# Shaping a minibinder against proline iminopeptidase

The target was a proline iminopeptidase from Pseudomonadota, possibly just one domain of the protein.

Target sequence: MADRDPLTFGIAQRHLDALRQVFARHATIDQVLIFGSRARGTARPGSDIDLAVVAPQMTDAEFSTLWNEIDALPILFKIDLLHWDRITNPALKDNALRDGRPLGSPAPLQTKTTEHS

The binder was a helical miniprotein of 67 residues.

Starting sequence: QPSPREVVRRLGERYRDASPAEFKRAAREFLDRLLARGEADEEEYREYVELAERRLEALRERARRQQ

Folding the sequences together gives this model.
Amino acid sequence: MADRDPLTFGIAQRHLDALRQVFARHATIDQVLIFGSRARGTARPGSDIDLAVVAPQMTDAEFSTLWNEIDALPILFKIDLLHWDRITNPALKDNALRDGRPLGSPAPLQTKTTEHS
Amino acid sequence: QPSPREVVRRLGERYRDASPAEFKRAAREFLDRLLARGEADEEEYREYVELAERRLEALRERARRQQ
Repeated sequence: MADRDPLTFGIAQRHLDALRQVFARHATIDQVLIFGSRARGTARPGSDIDLAVVAPQMTDAEFSTLWNEIDALPILFKIDLLHWDRITNPALKDNALRDGRPLGSPAPLQTKTTEHS
Repeated sequence: QPSPREVVRRLGERYRDASPAEFKRAAREFLDRLLARGEADEEEYREYVELAERRLEALRERARRQQ
């Protein structure tokens, strides 16, 4: 079940591999966060994949290129890709900050914040 | 109920000339309806997804050749 699989967030390994390969092509990315139901462990089989890229140096043009590369992947789940540094919706940013975990890491990004508290 | 393989085959035939984006949208809508109606358990859903993604990849490859 997706909610019992915190390191993969209920995402098939083939999908994680494909996503990571795309992200690796963009040196401006500091971190990729997963958030939403998959990060909370409440995802259903058809749940969206909600991602945010932490990339202060990434231009809008590069983000658009990244978005198109992700959209072209043979992944049927809807992928909501956000540029963390450009999020203007306070509720969305708060939710992502609260729930966000590093994609493909055992330690969530929010762990960095709580690690020095 | 037809098997996941037969269902995806029929979907592929309906969308044989579709762009990858058109097929992706149609497959997603179909799978969402399947779940909403309780017509697939979680394992069946995964199988549907995997088979449809293989079809989607084939369509992506076709579209790439046409560019």

The site on the target combined helical residues (Arg14, His15, Asp71 and Ala72) with two stretches of loop, Pro45–Gly46 and the largely hydrophobic run from Leu73 to Lys78. The binder faced it with its second and third helices. All structures and outcomes described here were computed, not measured.

Each design was built on the best one so far, called the baseline, and compared with it. Substituted residues always belong to the binder.

## 1. Leucine at position 53

This design put leucine in place of Glu53, on the third helix. The glutamate formed a salt bridge with the target's Arg14, hydrogen-bonded to His15 and the Leu76 backbone, and rested against His15, Pro74, Ile75 and Leu76.

It was predicted to bind far worse, and the starting design remained the baseline. No reliable bound arrangement emerged. Leucine suits nonpolar neighbours but offers neither charge nor side-chain hydrogen bonds, which probably mattered more here.

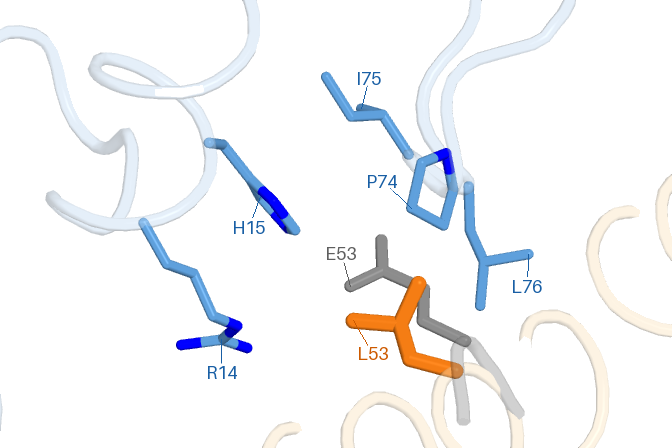
Leucine (orange) in place of Glu53 (gray) is shown with target residues Arg14, His15 and Pro74 to Leu76 (blue). These views use one predicted model apiece and draw its polar contacts as dashes; the discussion ignores those that don't recur across predictions.

## 2. Lysine at position 27

Lysine went in place of Ala27, a second-helix residue that sat against the target's Leu76.

Predicted binding was greatly reduced, and the substitution was dropped. The complex could not be modelled with confidence, but a long, charged chain plausibly fitted badly where a methyl group had met a hydrophobic side chain.

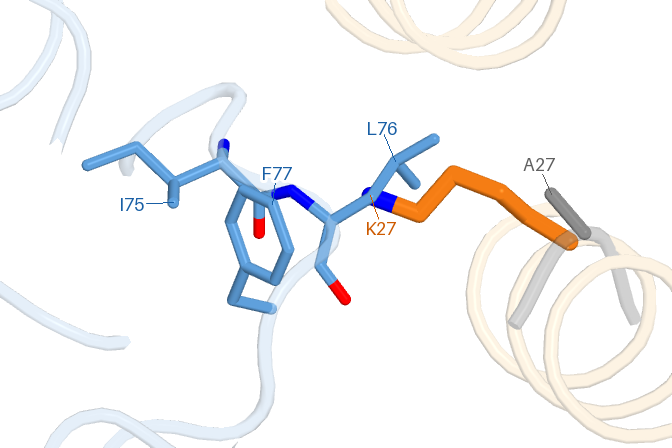
Lysine in place of Ala27 is overlaid on the baseline pose, near target Ile75, Leu76 and Phe77.

## 3. Tyrosine at position 24

Here tyrosine stood in place of Lys24, which reached from the second helix to hydrogen-bond with the target backbone at Asp71 and Ile75.

The design came out far behind in the prediction and was discarded. Its placement was uncertain. A rigid ring may have been unable to approach backbone carbonyls as a slender, flexible donor could.

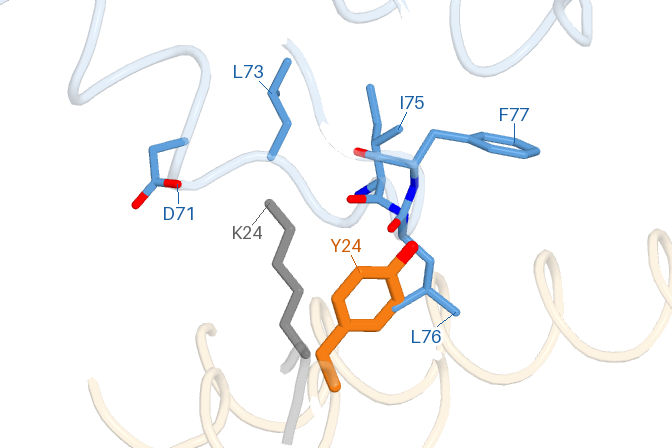
Tyrosine in place of Lys24 is overlaid on the baseline pose, near target Asp71, Leu73 and Ile75 to Phe77.

## 4. Tryptophan at 53, phenylalanine at 60

Tryptophan in place of Glu53 was paired with phenylalanine in place of Arg60. The glutamate had engaged the target's Arg14, His15 and Pro74 to Leu76. The arginine, farther along the third helix, had hydrogen-bonded to the Ala72 backbone and lain against Ala72 and Pro74.

The pair was predicted to weaken binding and was not kept. No trustworthy complex resulted. Both rings displaced polar groups with partners on the target, so either could have been responsible.

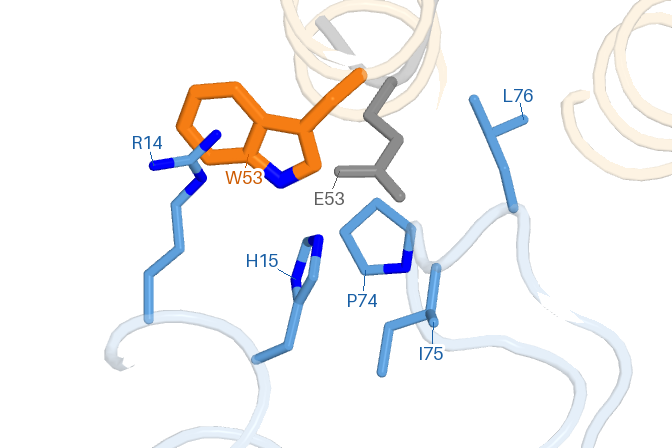
Tryptophan in place of Glu53 appears with target Arg14, His15 and Pro74 to Leu76.

## 5. Methionine at position 53

Methionine was tried in place of Glu53, the salt-bridge partner of the target's Arg14.

This was predicted to be very harmful, so the baseline stood. The binder found no convincing position. Methionine has comparable reach and flexibility, suggesting that the missing carboxylate was the problem.

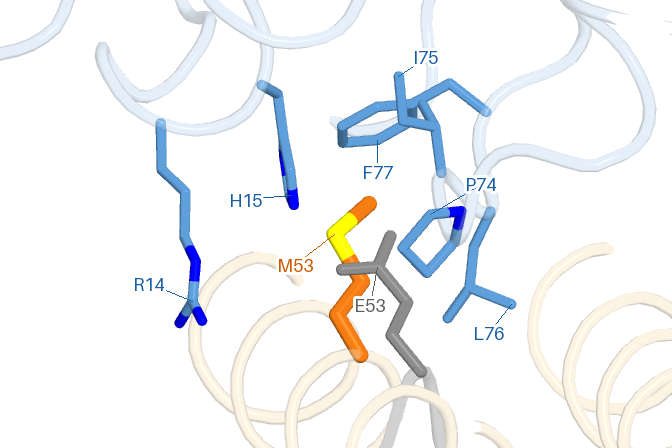
Methionine in place of Glu53 appears with target Arg14, His15 and Pro74 to Phe77.

## 6. Leucine at 28, arginine at 42

This design had leucine in place of Arg28 and arginine in place of Glu42. Arg28, on the second helix, only grazed the target's Leu76, Phe77 and Lys78, while Glu42, on the third, leaned on Pro45.

Predicted binding was reduced, and neither substitution was retained. Without a dependable model of the complex, the loss of one arginine could not be separated from the charge reversal at 42.

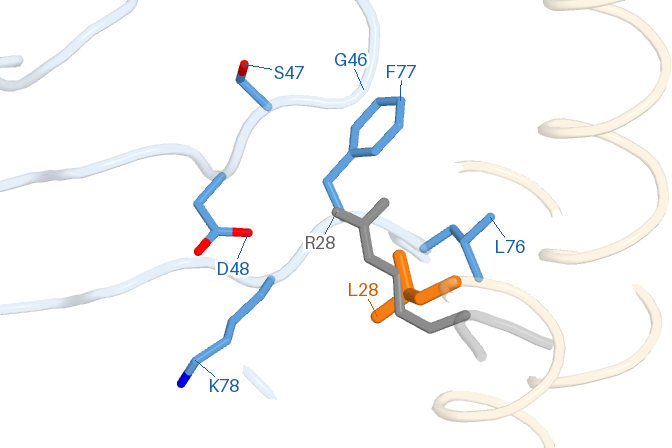
Leucine in place of Arg28 appears with target Gly46 to Asp48 and Leu76 to Lys78.

## 7. Tyrosine at position 53

Tyrosine went in place of Glu53, whose hydrogen bonds reached the target's His15 and Leu76 backbone.

The design was predicted to bind worse and was set aside. Its binding mode was unresolved. A hydroxyl can hydrogen-bond, but on a bulky, neutral ring it was probably a poor stand-in for the charge facing the target's Arg14.

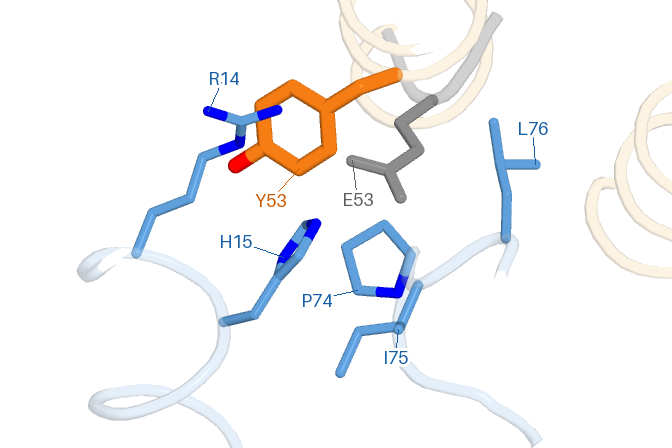
Tyrosine in place of Glu53 appears with target Arg14, His15 and Pro74 to Leu76.

## 8. Tyrosine at 24, methionine at 28

Tyrosine in place of Lys24 came with methionine in place of Arg28. The lysine had bonded to the target backbone at Asp71 and Ile75, and the arginine had brushed Leu76 to Lys78.

Together they were predicted to weaken binding greatly, and both were dropped. No credible pose was found. The tyrosine had done similar damage alone, so methionine's own effect remained unknown.

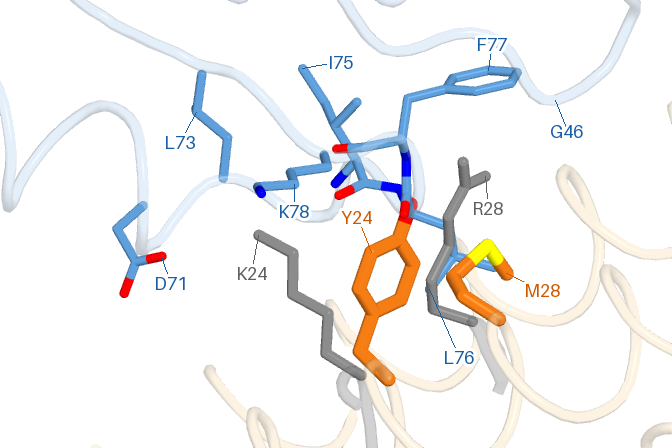
Methionine in place of Arg28 and tyrosine in place of Lys24 are overlaid on the baseline pose, near target Gly46, Asp71, Leu73 and Ile75 to Lys78.

## 9. Glutamine at 24, alanine at 56

Glutamine stood in place of Lys24, the donor to the target's Asp71 and Ile75 backbone, and alanine in place of Leu56, which covered Pro74 from the third helix.

The prediction put this design far behind, leaving the baseline as it was. The complex was poorly defined. Alanine may have left the proline ring uncovered, though this pair alone could not assign blame.

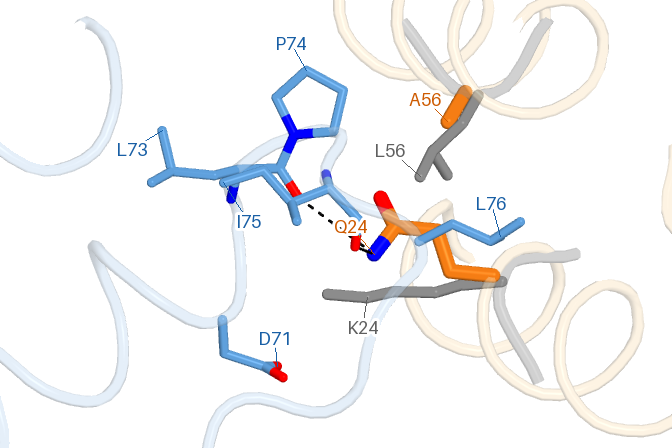
Glutamine in place of Lys24 and alanine in place of Leu56 appear with target Asp71 and Leu73 to Leu76.

## 10. Glutamine at position 24

Glutamine in place of Lys24 was then tested alone, again altering the partner of the target's Asp71 and Ile75 backbone.

Predicted binding was essentially unchanged, and the baseline kept its lysine. Glutamine held the Ile75 bond but not the one to Asp71. Elsewhere, binder Ala52 settled against the target's Leu76, and binder Arg60 bonded to the Leu73 backbone. A flexible neutral donor apparently sufficed at 24, which implicated the loss of Leu56 in design 9.

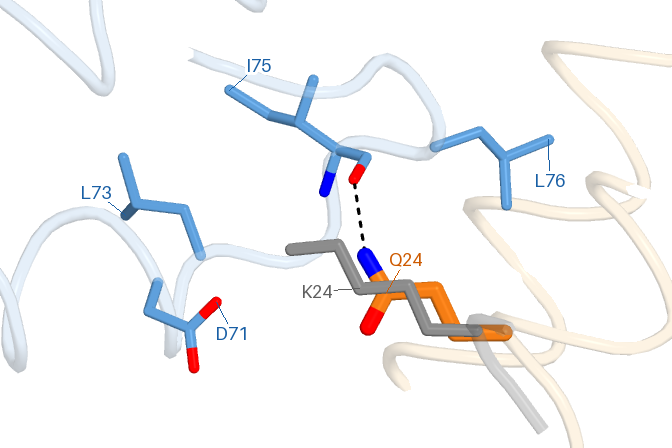
Glutamine in place of Lys24 appears with target Asp71, Leu73, Ile75 and Leu76.

## 11. Serine at 42, aspartate at 53

Two side chains were shortened, with serine in place of Glu42, beside the target's Pro45, and aspartate in place of Glu53, opposite Arg14 and His15.

The combination was predicted to be harmful and was not adopted. It gave no reliable structure for the complex. Aspartate kept the charge but may have lacked the reach, although the serine could also have contributed.

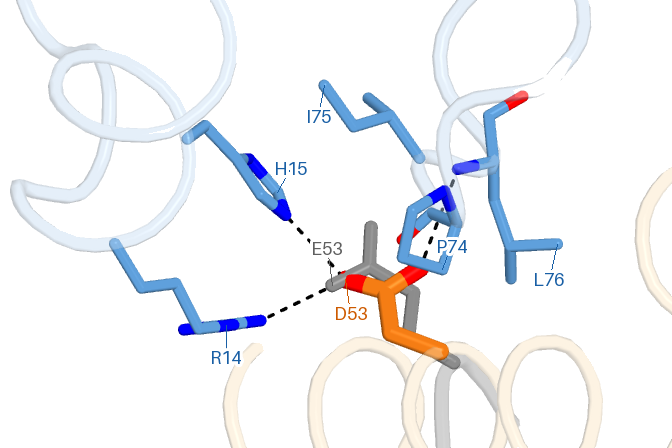
Aspartate in place of Glu53 appears with target Arg14, His15 and Pro74 to Leu76.

## 12. Isoleucine at 35, methionine at 53

Isoleucine went in place of Leu35, a second-helix residue that skimmed the target's Pro45 and Gly46. Methionine went in place of Glu53, the partner of Arg14 and His15.

This design was predicted to bind much worse and was discarded. Where it would sit was unclear. Methionine alone had caused a large drop, so little could be learned about the isoleucine.

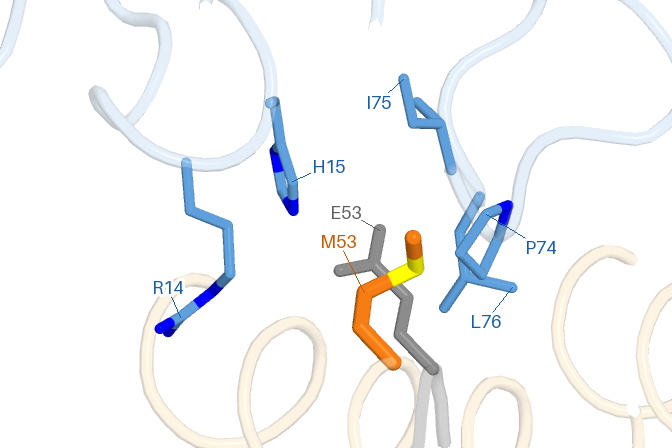
Methionine in place of Glu53 appears with target Arg14, His15 and Pro74 to Leu76.

## 13. Phenylalanine at 24 and 53

Phenylalanine was put in place of both Lys24 and Glu53. Between them, these had bonded to the target's Arg14 and His15 and to its backbone at Asp71, Ile75 and Leu76.

Predicted binding was sharply reduced, and the starting design stayed the baseline. The model could not place the binder confidently. The target loop's hydrophobic side chains came with a polar backbone, which these rings probably could not satisfy.

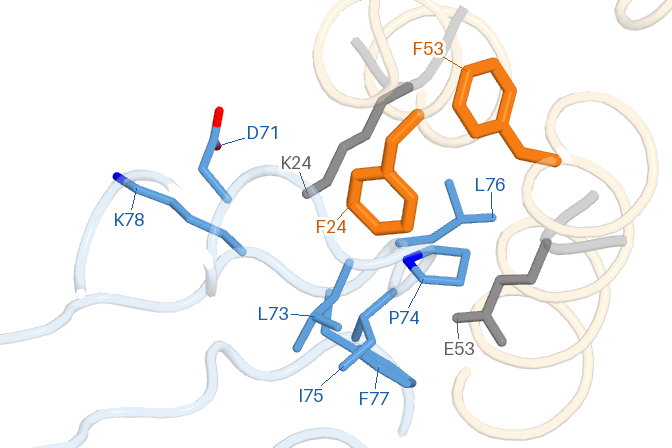
Phenylalanines in place of Glu53 and Lys24 are overlaid on the baseline pose, near target Asp71 and Leu73 to Lys78.

## 14. Leucine at position 46

Leucine went in place of Arg46, a third-helix residue with no lasting contact on the target.

The design came out ahead in the prediction and became the baseline. The leucine itself only brushed the target's Phe77. On the binder's second helix, however, Arg28 gained hydrogen bonds to the Ile75 and Phe77 backbone, and Leu31 closed against Leu76. The benefit therefore seemed indirect, perhaps a better seating of the helices on the loop.

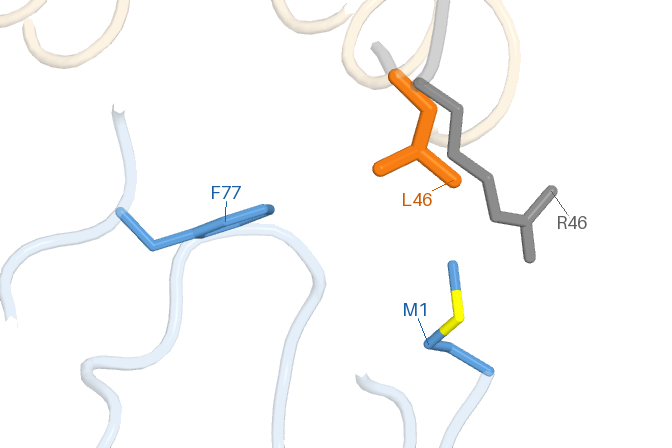
Leucine in place of Arg46 appears with target Met1 and Phe77.

## 15. Phenylalanine at position 45

Phenylalanine stood in place of the binder's Tyr45, whose ring lay against the target's Pro45, Gly46 and Phe77.

This was predicted to strengthen binding, and it joined Leu46 in the baseline. The ring kept the same partners, so the contacts did not explain the gain. Possibly the hydroxyl had been costly to bury without a hydrogen-bond partner.

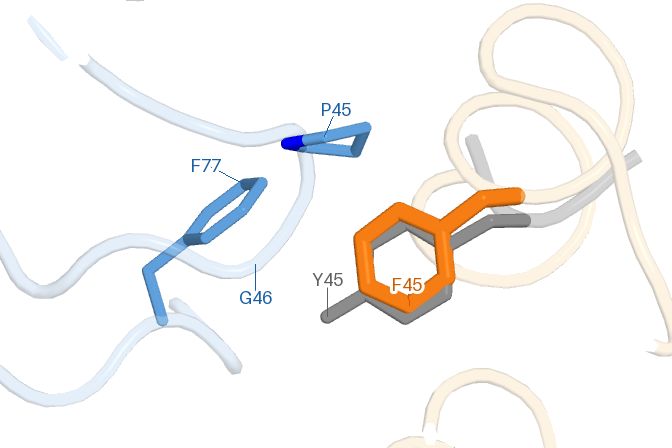
Phenylalanine in place of Tyr45 appears with target Pro45, Gly46 and Phe77.

## 16. Leucine at 52, glutamine at 60

Leucine in place of Ala52 was combined with glutamine in place of Arg60, both on the third helix. In the baseline, the alanine hardly reached the target's Leu76, while the arginine bonded to the Ala72 backbone and rested on Pro74.

Predicted binding was improved, and both substitutions were carried forward. Leu52 made firm contact with Leu76, and Gln60 preserved the Ala72 bond while giving up Pro74. Fuller hydrophobic packing was a plausible cause, but neither substitution was tested alone.

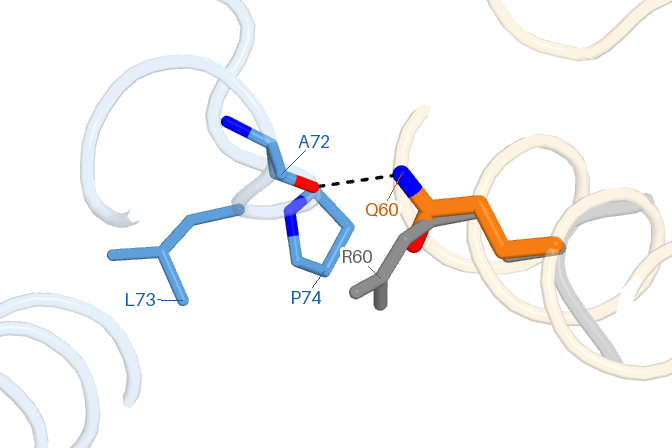
Glutamine in place of Arg60 appears with target Ala72, Leu73 and Pro74.

## 17. Glutamate at position 60

Glutamate went in place of Gln60, which hydrogen-bonded to the target's Ala72 backbone.

The substitution was predicted to be harmful, so glutamine stayed. Glu60 lost the bond and merely grazed Ala72 and Pro74. Unlike glutamine or arginine, a carboxylate cannot donate a hydrogen bond to a carbonyl, which likely explained the result. Binder Glu42 also came near the like-charged target Asp3.

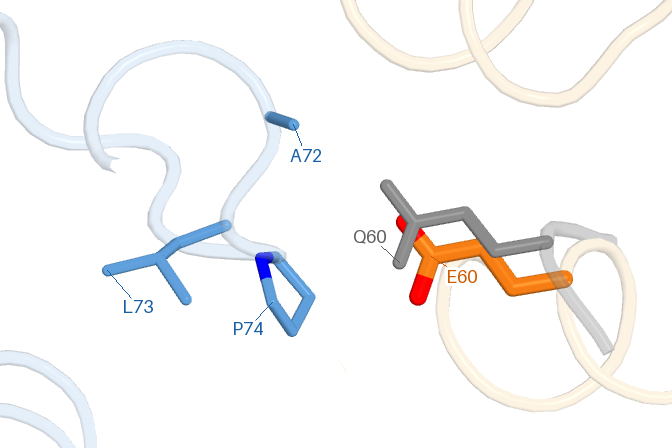
Glutamate in place of Gln60 appears with target Ala72, Leu73 and Pro74.

## 18. Tryptophan at 45, aspartate at 57

This design had tryptophan in place of Phe45, which contacted the target's Pro45, Gly46 and Phe77, and aspartate in place of Glu57, which lay on Pro74.

It came out behind in the prediction and was not kept. Both new residues retained those partners, but binder Val49 lost contact with Phe77. The larger ring may have disturbed that packing, though the aspartate could not be ruled out.

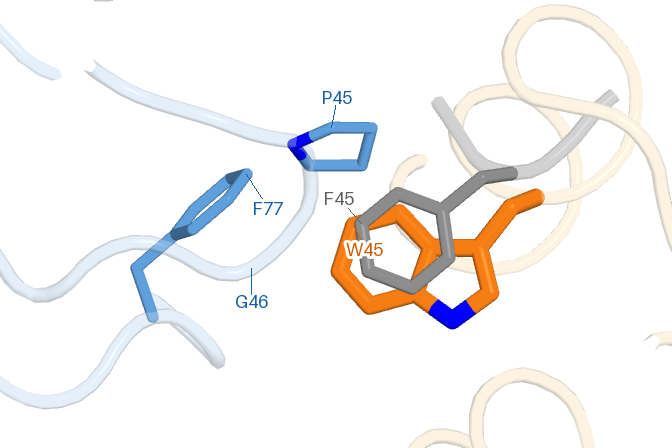
Tryptophan in place of Phe45 appears with target Pro45, Gly46 and Phe77.

## 19. Glutamine at position 57

Glutamine was put in place of Glu57, the third-helix residue resting on the target's Pro74.

It was predicted to be harmless but no help, and the baseline kept glutamate. Glutamine lay on Pro74 too, suggesting that this contact did not depend on charge.

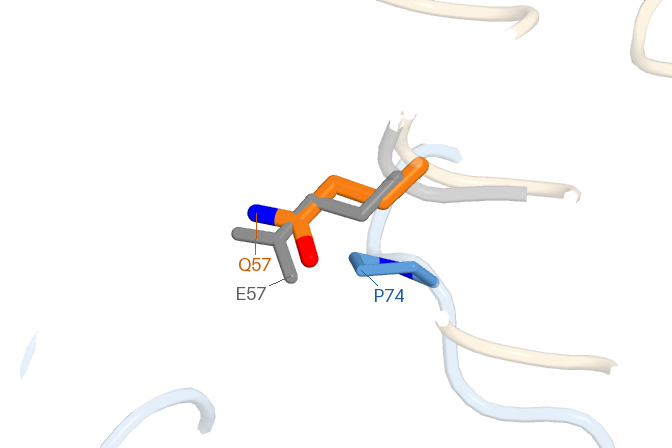
Glutamine in place of Glu57 appears with target Pro74.

## What the predictions favored

The best design was number 16, carrying Phe45, Leu46, Leu52 and Gln60. It was predicted to bind far better than the start, with a confidently modelled interface.

Final sequence: QPSPREVVRRLGERYRDASPAEFKRAAREFLDRLLARGEADEEEFLEYVELLERRLEALQERARRQQ

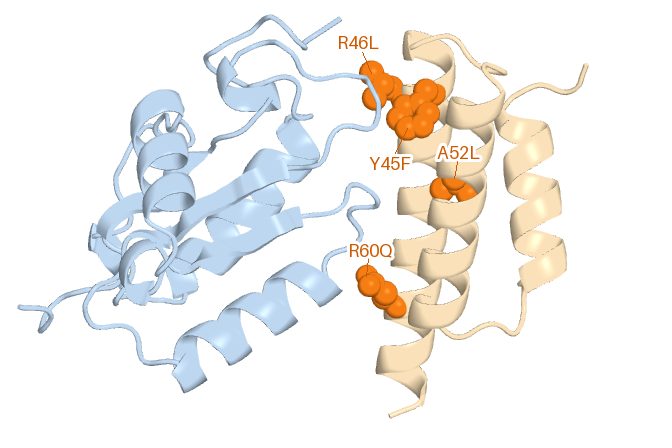
The final complex shows the target in pale blue and the binder in pale orange, with side chains that differ from the start as orange spheres.

The predictions favored polar anchors around a close hydrophobic fit. Binder Glu53 joined the target's Arg14, His15 and Leu76 backbone, and every design that replaced it fell behind. Hydrogen-bond donors suited the target's exposed backbone: in the final design, Lys24 reached Asp71 and Leu73, Arg28 reached Ile75 to Phe77, and Gln60 reached Ala72.

The target's nonpolar side chains were best met in kind. Its Leu76 was covered by binder Ala27, Leu31 and Leu52, its Phe77 by Phe45 and Val49, and its Pro74 by Leu56 and either glutamate or glutamine at 57. Binder Phe45 also covered target Pro45 and Gly46, and leucine was preferred to arginine at the edge position 46.

The predictions argued against losing Glu53, placing an aromatic ring at 24, a long charged chain at 27 or an acid at 60. Less certainly, because these came in pairs, they also disfavored shrinking Leu56 or enlarging the ring at 45.